Nanobody changes against a sensor histidine kinase

The target is a sensor histidine kinase from Oceanospirillaceae, possibly just one domain of it.

Target sequence: MTGLQHLDIEALEELRDVMEDEFDCLIETFITDADKKLVALKAAIEANDPSEIGKVSHSFKGSCSNIGAPYLSDLCKISEDKGRNEDTTDIDVLYEQIKDEYHQVKNLLSEQLSQ

Starting nanobody (VHH): QVQLQESGGGLVQAGGSLRLSCAASGNILRRNVRGWYRQAPGKERELVASINSDGSTKYADSVKGRFTISRDNAKNTVYLQMNSLKPEDTAVYYCAAVIFGFGPLDDIDEDDYDYWGQGTQVTVSS

This is the structural model for those sequences.
């Protein structure tokens, strides 16, 4: 369990201070875009398109890093590397890991809105 | 949803100038990176210029000294002033935005851009 972190709460509190009245909009925008990226990643995998897997995963990784989701970002980096290396071995297993971690992150981010 | 709309393209003689505009609408955050890309016929799309919300800028070598990117945050609009235009600058020019790109511009590449405009044609005749 060491090193497994769903959300970096300290980073999110810094982001709240910077974004001020836009913090809720930031969270909602991330969720909307991430939902789309997860769909796009699934479609790229189904199309067996390593280039698209790499592109979508890169973008998703960046968004996750910026919102303070380090484990999800690490999973997206693995997916990006697989796409760029054209090595899609076990990509369906990795996709399920990304999906499950995203849903965990999404739930935790939603709790930040209710506070 | 963020939408980007380019304007200001057209036909111009070599040595001329054009100013492109890209207006953003929808739920766009104030902290975003905006960029101009171009694609000439038969070529890959390439970066022209980018600008962070803090005003820092990056330019392709082929346009340095001739093109200037700027932004008006109150209007959610970025501009590309294109001077000393050459036939090689002929392309469709696209505006793009990175919503969560708060880091250095060197860390941002084409795949990081979440939203893209429809493009505006720039044609430079000799």
């Amino acid at each position: 369990m060491t090193g497994l972190q769903h959300l970096d709460i300290e980073a999110l509190e810094e982001l709240r201070d910077v974004m001020e009245d836009e913090f809720d909009c930031l969270i909602e925008t991330f969720i909307t875009d991430a939902d789309k990226k997860l769909v796009a990643l699934k479609a790229a995998i189904e199309a067996n398109d390593p280039s698209e897997i790499g592109k979508v995963s890169h973008s998703f990784k960046g968004s996750c890093s910026n919102i303070g989701a380090p484990y999800l970002s690490d999973l997206c980096k693995i997916s990006e590397d697989k796409g760029r290396n054209e090595d899609t071995t076990d990509i369906d297993v990795l996709y399920e890991q990304i999906k499950d971690e995203y849903h965990q992150v999404k739930n935790l981010l939603s709790e930040q809105l209710s506070q | 949803q963020v939408q980007l709309q380019e304007s200001g393209g057209g036909l111009v003689q070599a040595g001329g100038s054009l100013r492109l505009s890209c207006a953003a609408s929808g739920n766009i955050l104030r902290r975003n990176v905006r960029g101009w890309y171009r694609q000439a016929p038969g070529k890959e799309r390439e970066l022209v210029a980018s600008i962070n919300s803090d005003g820092s800028t990056k330019y392709a070598d082929s346009v340095k000294g001739r093109f200037t990117i700027s932004r008006d945050n109150a209007k959610n609009t970025v501009y590309l002033q294109m001077n000393s235009l050459k036939p090689e600058d002929t392309a469709v020019y696209y505006c793009a935005a990175v919503i969560f790109g708060f880091g250095p511009l060197d860390d941002i590449d084409e795949d990081d851009y979440d939203y893209w405009g429809q493009g505006t044609q720039v044609t430079v005749s000799s």

Residues are numbered sequentially along each chain, not by an antibody scheme. The site is mostly helical, with one stretch running from target V18 to D33 and another from K55 to I67. All structures and outcomes here are computed, and none has been tested by experiment.

At the start, binder CDR1 residues L29, R30 and R31 meet the first stretch. In CDR3, F100 spans both stretches, while D109, D111 and D112 lie by target K55 and H58. Each mutant is made from and compared with the reference, the best design so far, initially this starting nanobody.

1. G101L ranks about the same as the reference. In CDR3, the glycine only grazes target N66, whereas leucine rests against target G62. There seems to be room for a side chain here, but filling it brings no predicted gain, and the change is dropped.

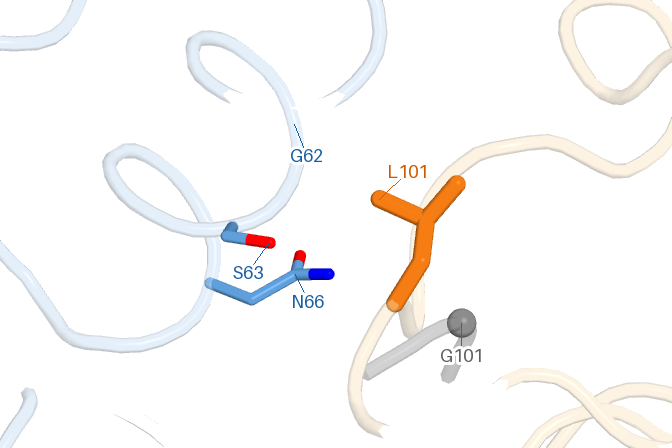
G101L near target G62, S63 and N66, with the old side chain gray, the new one orange and target residues blue. The close-ups each come from a single predicted structure, whose polar contacts are dashed; the text goes by what most predictions agree on, which may be fewer bonds.

2. D109I+D111Y+D114N ranks better and becomes the reference. All lie in CDR3. I109 trades a hydrogen bond to target H58 for packing against K55 and H58. Y111 extends the aspartate's contact with target K55 to E52 and V56, and hydrogen-bonds to E52 and, through backbone, to K37 and S59. N114 gains a hydrogen bond to target D33, which aspartate would likely repel. The pose shifts: binder D112 switches from target H58 to S59, and binder R31 leaves target M19. Shedding negative charge may help against this acidic target, but no single change can be credited.

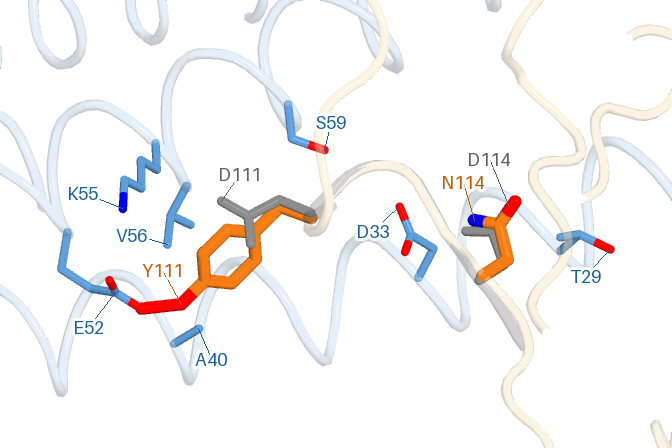
D111Y and D114N among target D33, E52, K55, V56 and S59, with the old binder laid onto the new pose.

3. With D112T, the modelled interaction gets much weaker. The CDR3 aspartate hydrogen-bonds to target S59 in the reference, and the mutant cannot be placed reliably on the target. Threonine can also hydrogen-bond, so the carboxylate's charge or reach probably matters. D112 stays.

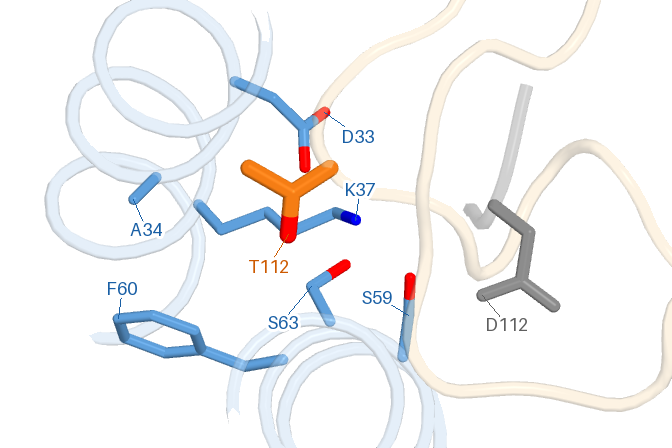
D112T near target K37, S59 and S63, with the mutant laid onto the reference pose.

4. F102W+D112N ranks far worse and is discarded. In the reference, CDR3 residue F102 lies against target N66 and D112 bonds to target S59; the mutant has no dependable binding mode. Tryptophan adds bulk and asparagine removes charge while keeping shape, and either could be responsible.

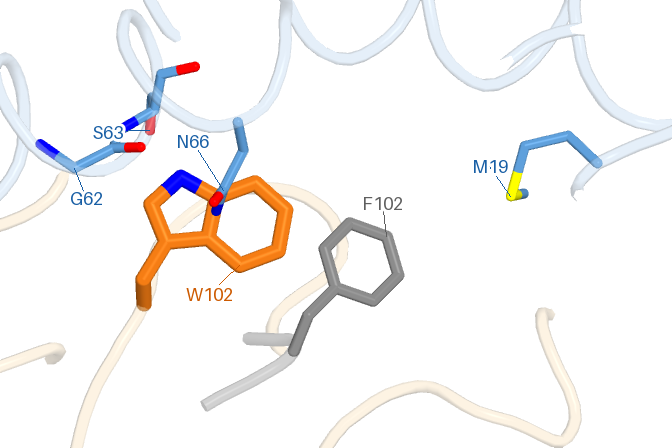
F102W near target M19, G62, S63 and N66, with the mutant laid onto the reference pose.

5. L29I+F100M is expected to enhance affinity greatly and becomes the reference. In CDR1, isoleucine keeps leucine's contacts with target M19, E22, C25 and L26. In CDR3, methionine keeps phenylalanine's contacts with target L26, T29 and F30, and exchanges I67 for S63. A flexible methionine may fit this largely nonpolar patch better than a rigid ring, though such similar contacts do not explain the size of the gain or show which change supplies it.

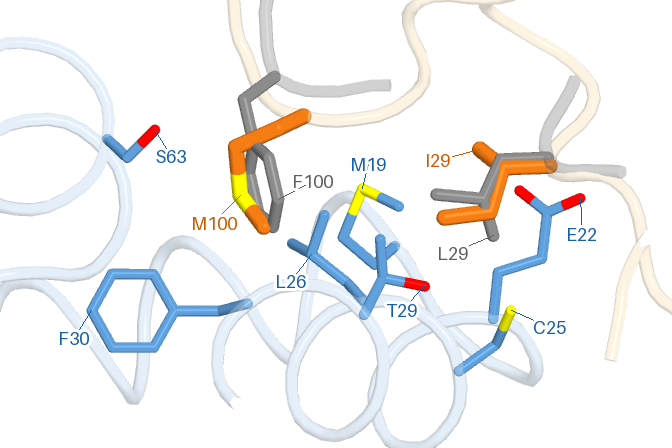
L29I and F100M against target M19, E22, C25, L26, T29, F30 and S63.

6. R30G+G101L+Y111D ranks far worse, so the reference stands. No trustworthy pose emerges. Glycine removes the CDR1 arginine's salt bridges to target D21 and E22, leucine adds bulk near target N66, and aspartate gives up the tyrosine's packing on target E52, K55 and V56. G101L was harmless in mutant 1, which points tentatively to the other changes.

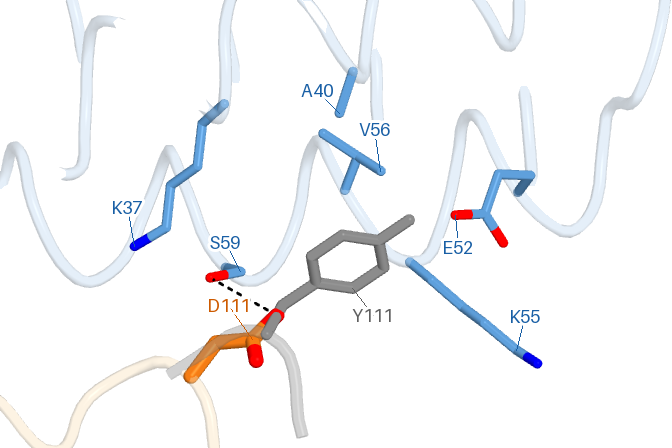
Y111D near target K37, E52, K55, V56 and S59.

7. I29V+D112R is expected to reduce affinity sharply and is not kept. Its placement on the target is uncertain. Valine shortens the side chain that covers target M19, E22, C25 and L26, while arginine reverses the charge of the residue bonded to target S59. Given mutant 3, losing D112 could be enough, so valine's own effect is unknown.

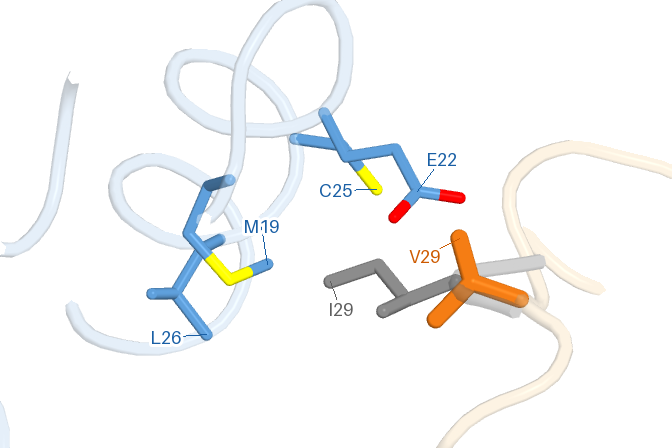
I29V beside target M19, E22, C25 and L26, with the mutant laid onto the reference pose.

8. For G101L+Y111S+D112L, the modelled interaction is far weaker, and the changes are dropped. The mutant finds no convincing pose. L101 again adds bulk near target N66, serine lacks the ring that lies against target E52, K55 and V56, and the L112 side chain cannot hydrogen-bond to target S59. Their effects cannot be separated.

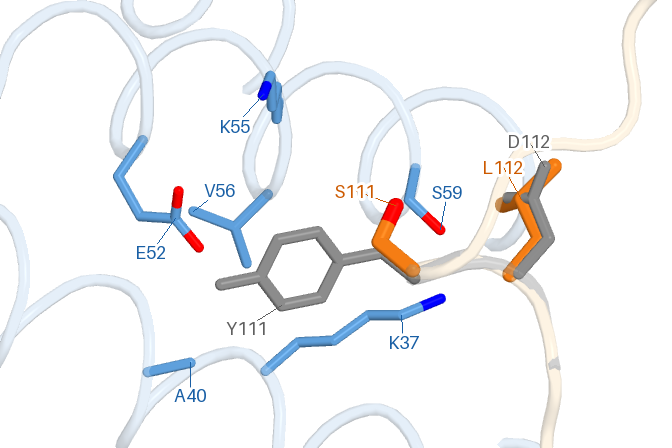
Y111S and D112L near target K37, E52, K55, V56 and S59, with the mutant laid onto the reference pose.

9. D112H+N114Y ranks far below the reference, which is retained. Before the changes, D112 bonds to target S59, and N114 touches target T29 and bonds to D33. Afterwards the pose is unreliable. Rings may be too large for these compact polar contacts, although losing D112 alone might account for the result.

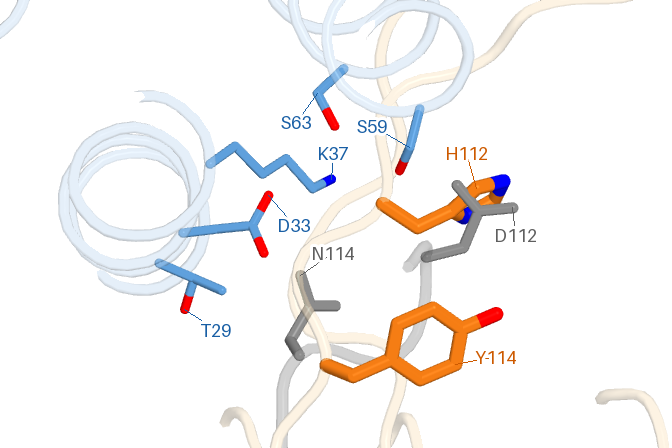
D112H and N114Y near target T29, D33, K37 and S59, with the mutant laid onto the reference pose.

10. A large drop in affinity is predicted for I29K+I99W+M100I, which is set aside. No credible complex is modelled. Lysine brings charge to the contact with target M19, C25 and L26, tryptophan enlarges the CDR3 residue beside target T29, and isoleucine puts a branched side chain where methionine reaches target L26, T29, F30 and S63. Any of these could disturb the nonpolar packing.

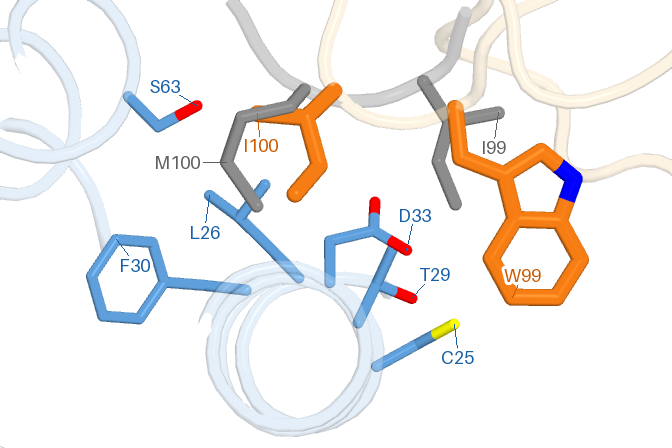
I99W and M100I near target C25, L26, T29, F30 and S63.

11. M100R+I109V+D112E ranks much worse and is not carried forward. The model cannot settle on a pose. Arginine puts charge against target L26 and F30, valine trims the side chain touching target K55, and glutamate lengthens the one bonded to target S59. Keeping a negative charge at binder position 112 is not enough in this combination.

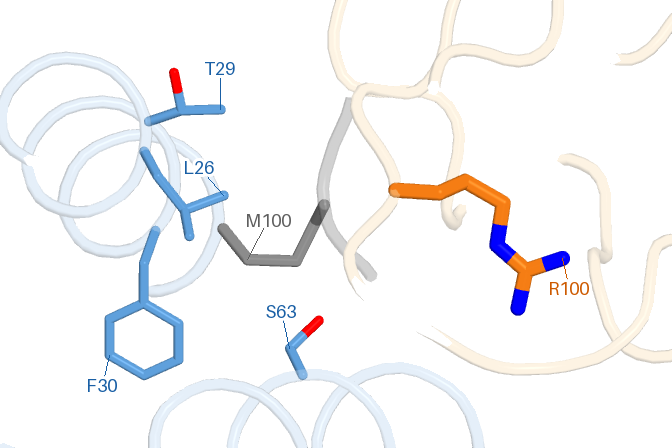
M100R facing target L26, T29, F30 and S63, with the mutant laid onto the reference pose.

12. N114I+Y115E makes the modelled interaction much weaker, leaving the reference unchanged. These CDR3 residues both touch target T29 in the reference, with N114 hydrogen-bonding to target D33 and Y115 to T29. The mutant adopts a different pose in which neither replacement keeps a steady contact. Isoleucine cannot replace the amide's bond, and glutamate may be repelled by target D33.

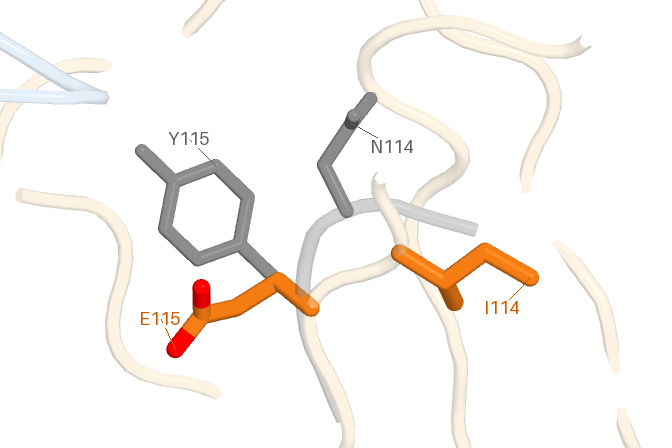
N114I and Y115E, with the old binder laid onto the new pose and no target residue close enough to draw.

13. Y111D ranks better and becomes the reference, restoring the starting residue. The tyrosine's hydrogen bonds and packing around target E52, K55 and V56 give way to a faint contact with K55. The pose shifts: binder I29 gains target T29 and loses M19, while binder R31 gains target M19 and E20. Binder I99 leaves target T29, and D112 loses its bond to target S59.

The gain may come from reseating CDR1, despite the contacts given up. This result also makes R30G the likeliest cause of the loss in mutant 6.

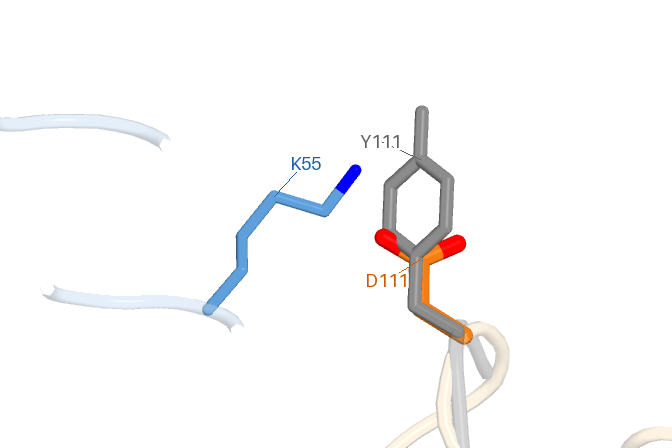
Y111D beside target K55, with the old binder laid onto the new pose.

14. I28M is expected to reduce affinity greatly, so isoleucine stays. This CDR1 residue only brushes target E22, and methionine makes no lasting contact. Elsewhere, binder I29 loses target E22, binder I99 regains target T29, and binder F102 moves from target H58 and G62 to M19 and L26. The direct contact is too slight to explain the loss; I28 may instead support the loop's shape.

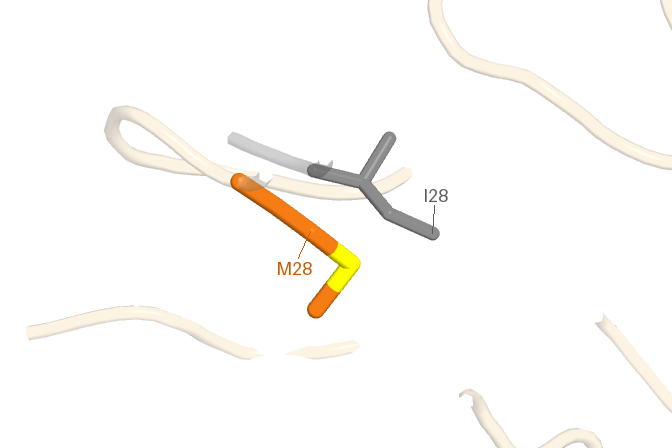
I28M, with no target residue close enough to draw.

15. N32S+S53F+G103D ranks far worse and is rejected. N32 in CDR1 lightly touches target M19 and L26, and S53 in CDR2 grazes target V18 and M19; neither replacement holds a contact. In CDR3, G103 loses its backbone-to-backbone hydrogen bond with target G62, and aspartate merely skims target S65. As the pose shifts, binder R31 reaches target L15, but binder I29 and R30 lose packing. Glycine may permit a close backbone approach, though its role is not isolated.

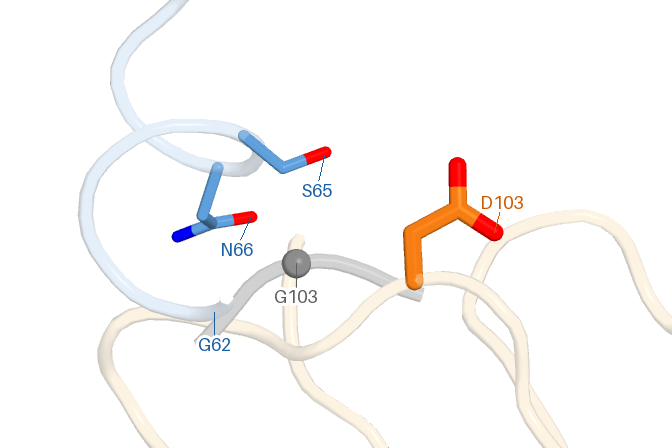
G103D near target G62, S65 and N66.

16. The modelled interaction gets much weaker with G101N+I109D, and neither change is kept. G101 skims target L26, G62, S63 and N66, whereas asparagine skims only G62 and N66. I109 packs against target H58, which aspartate hardly reaches. In the shifted pose, binder M100 and F102 gain contacts with target N66, but binder I29 loses target T29 and binder R31 loses its salt bridge to target E20. Either added bulk at 101 or lost nonpolar packing at 109 could displace the binder.

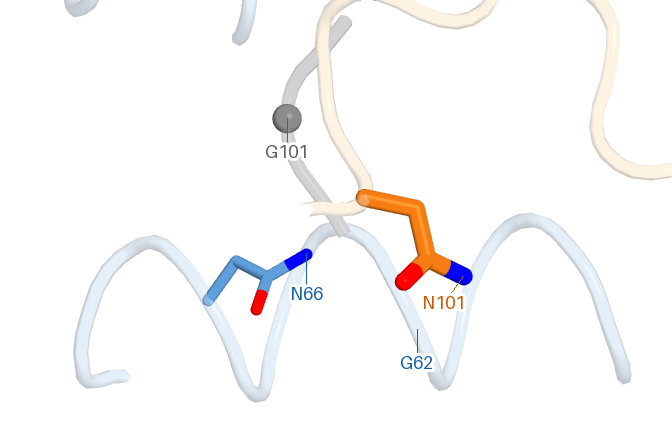
G101N beside target G62 and N66.

The best design is mutant 13, which carries L29I+F100M+D109I+D114N relative to the start. It ranks far better than the starting nanobody, and its interface is predicted with confidence.

Final sequence: QVQLQESGGGLVQAGGSLRLSCAASGNIIRRNVRGWYRQAPGKERELVASINSDGSTKYADSVKGRFTISRDNAKNTVYLQMNSLKPEDTAVYYCAAVIMGFGPLDDIIEDDYNYWGQGTQVTVSS

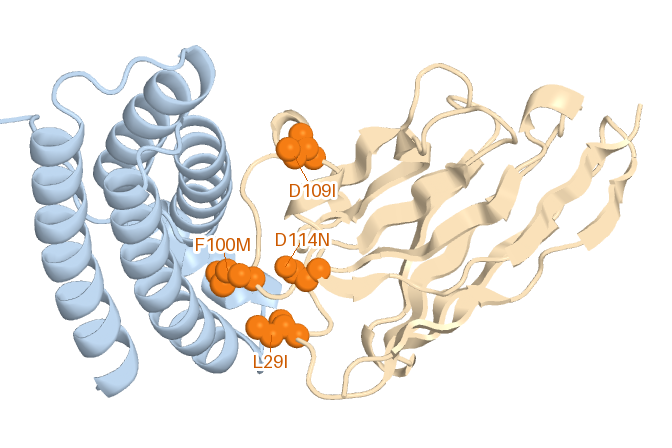
The final complex, with the target pale blue, the binder pale orange and side chains that differ from the start as orange spheres.

The predictions favor nonpolar side chains over target C25, L26, T29 and F30, supplied by binder I29 and M100 together. Next to this patch they favor arginines in CDR1: R31 forms salt bridges with target E20, D21 and E22, and R30 lies against E22. Binder D54 adds a contact with target V18.

On the other stretch, the favored design packs binder F102 and I109 against target H58, which also hydrogen-bonds to binder D112 and, through a backbone bond, to D107. Binder G103 pairs with the backbone of target G62. Every mutant that replaces D112 ranks far worse, although only threonine is tested alone. In the final background, aspartate is preferred to tyrosine at 111 despite touching less of the target. N114 is retained, but is not among the final design's main contacts.

The predictions argue against replacing binder D112 or I28. Less certainly, since these changes come in combinations, they discourage charge at binder positions 29, 100 and 109, removing R30 or G103, and replacing N114 and Y115 together.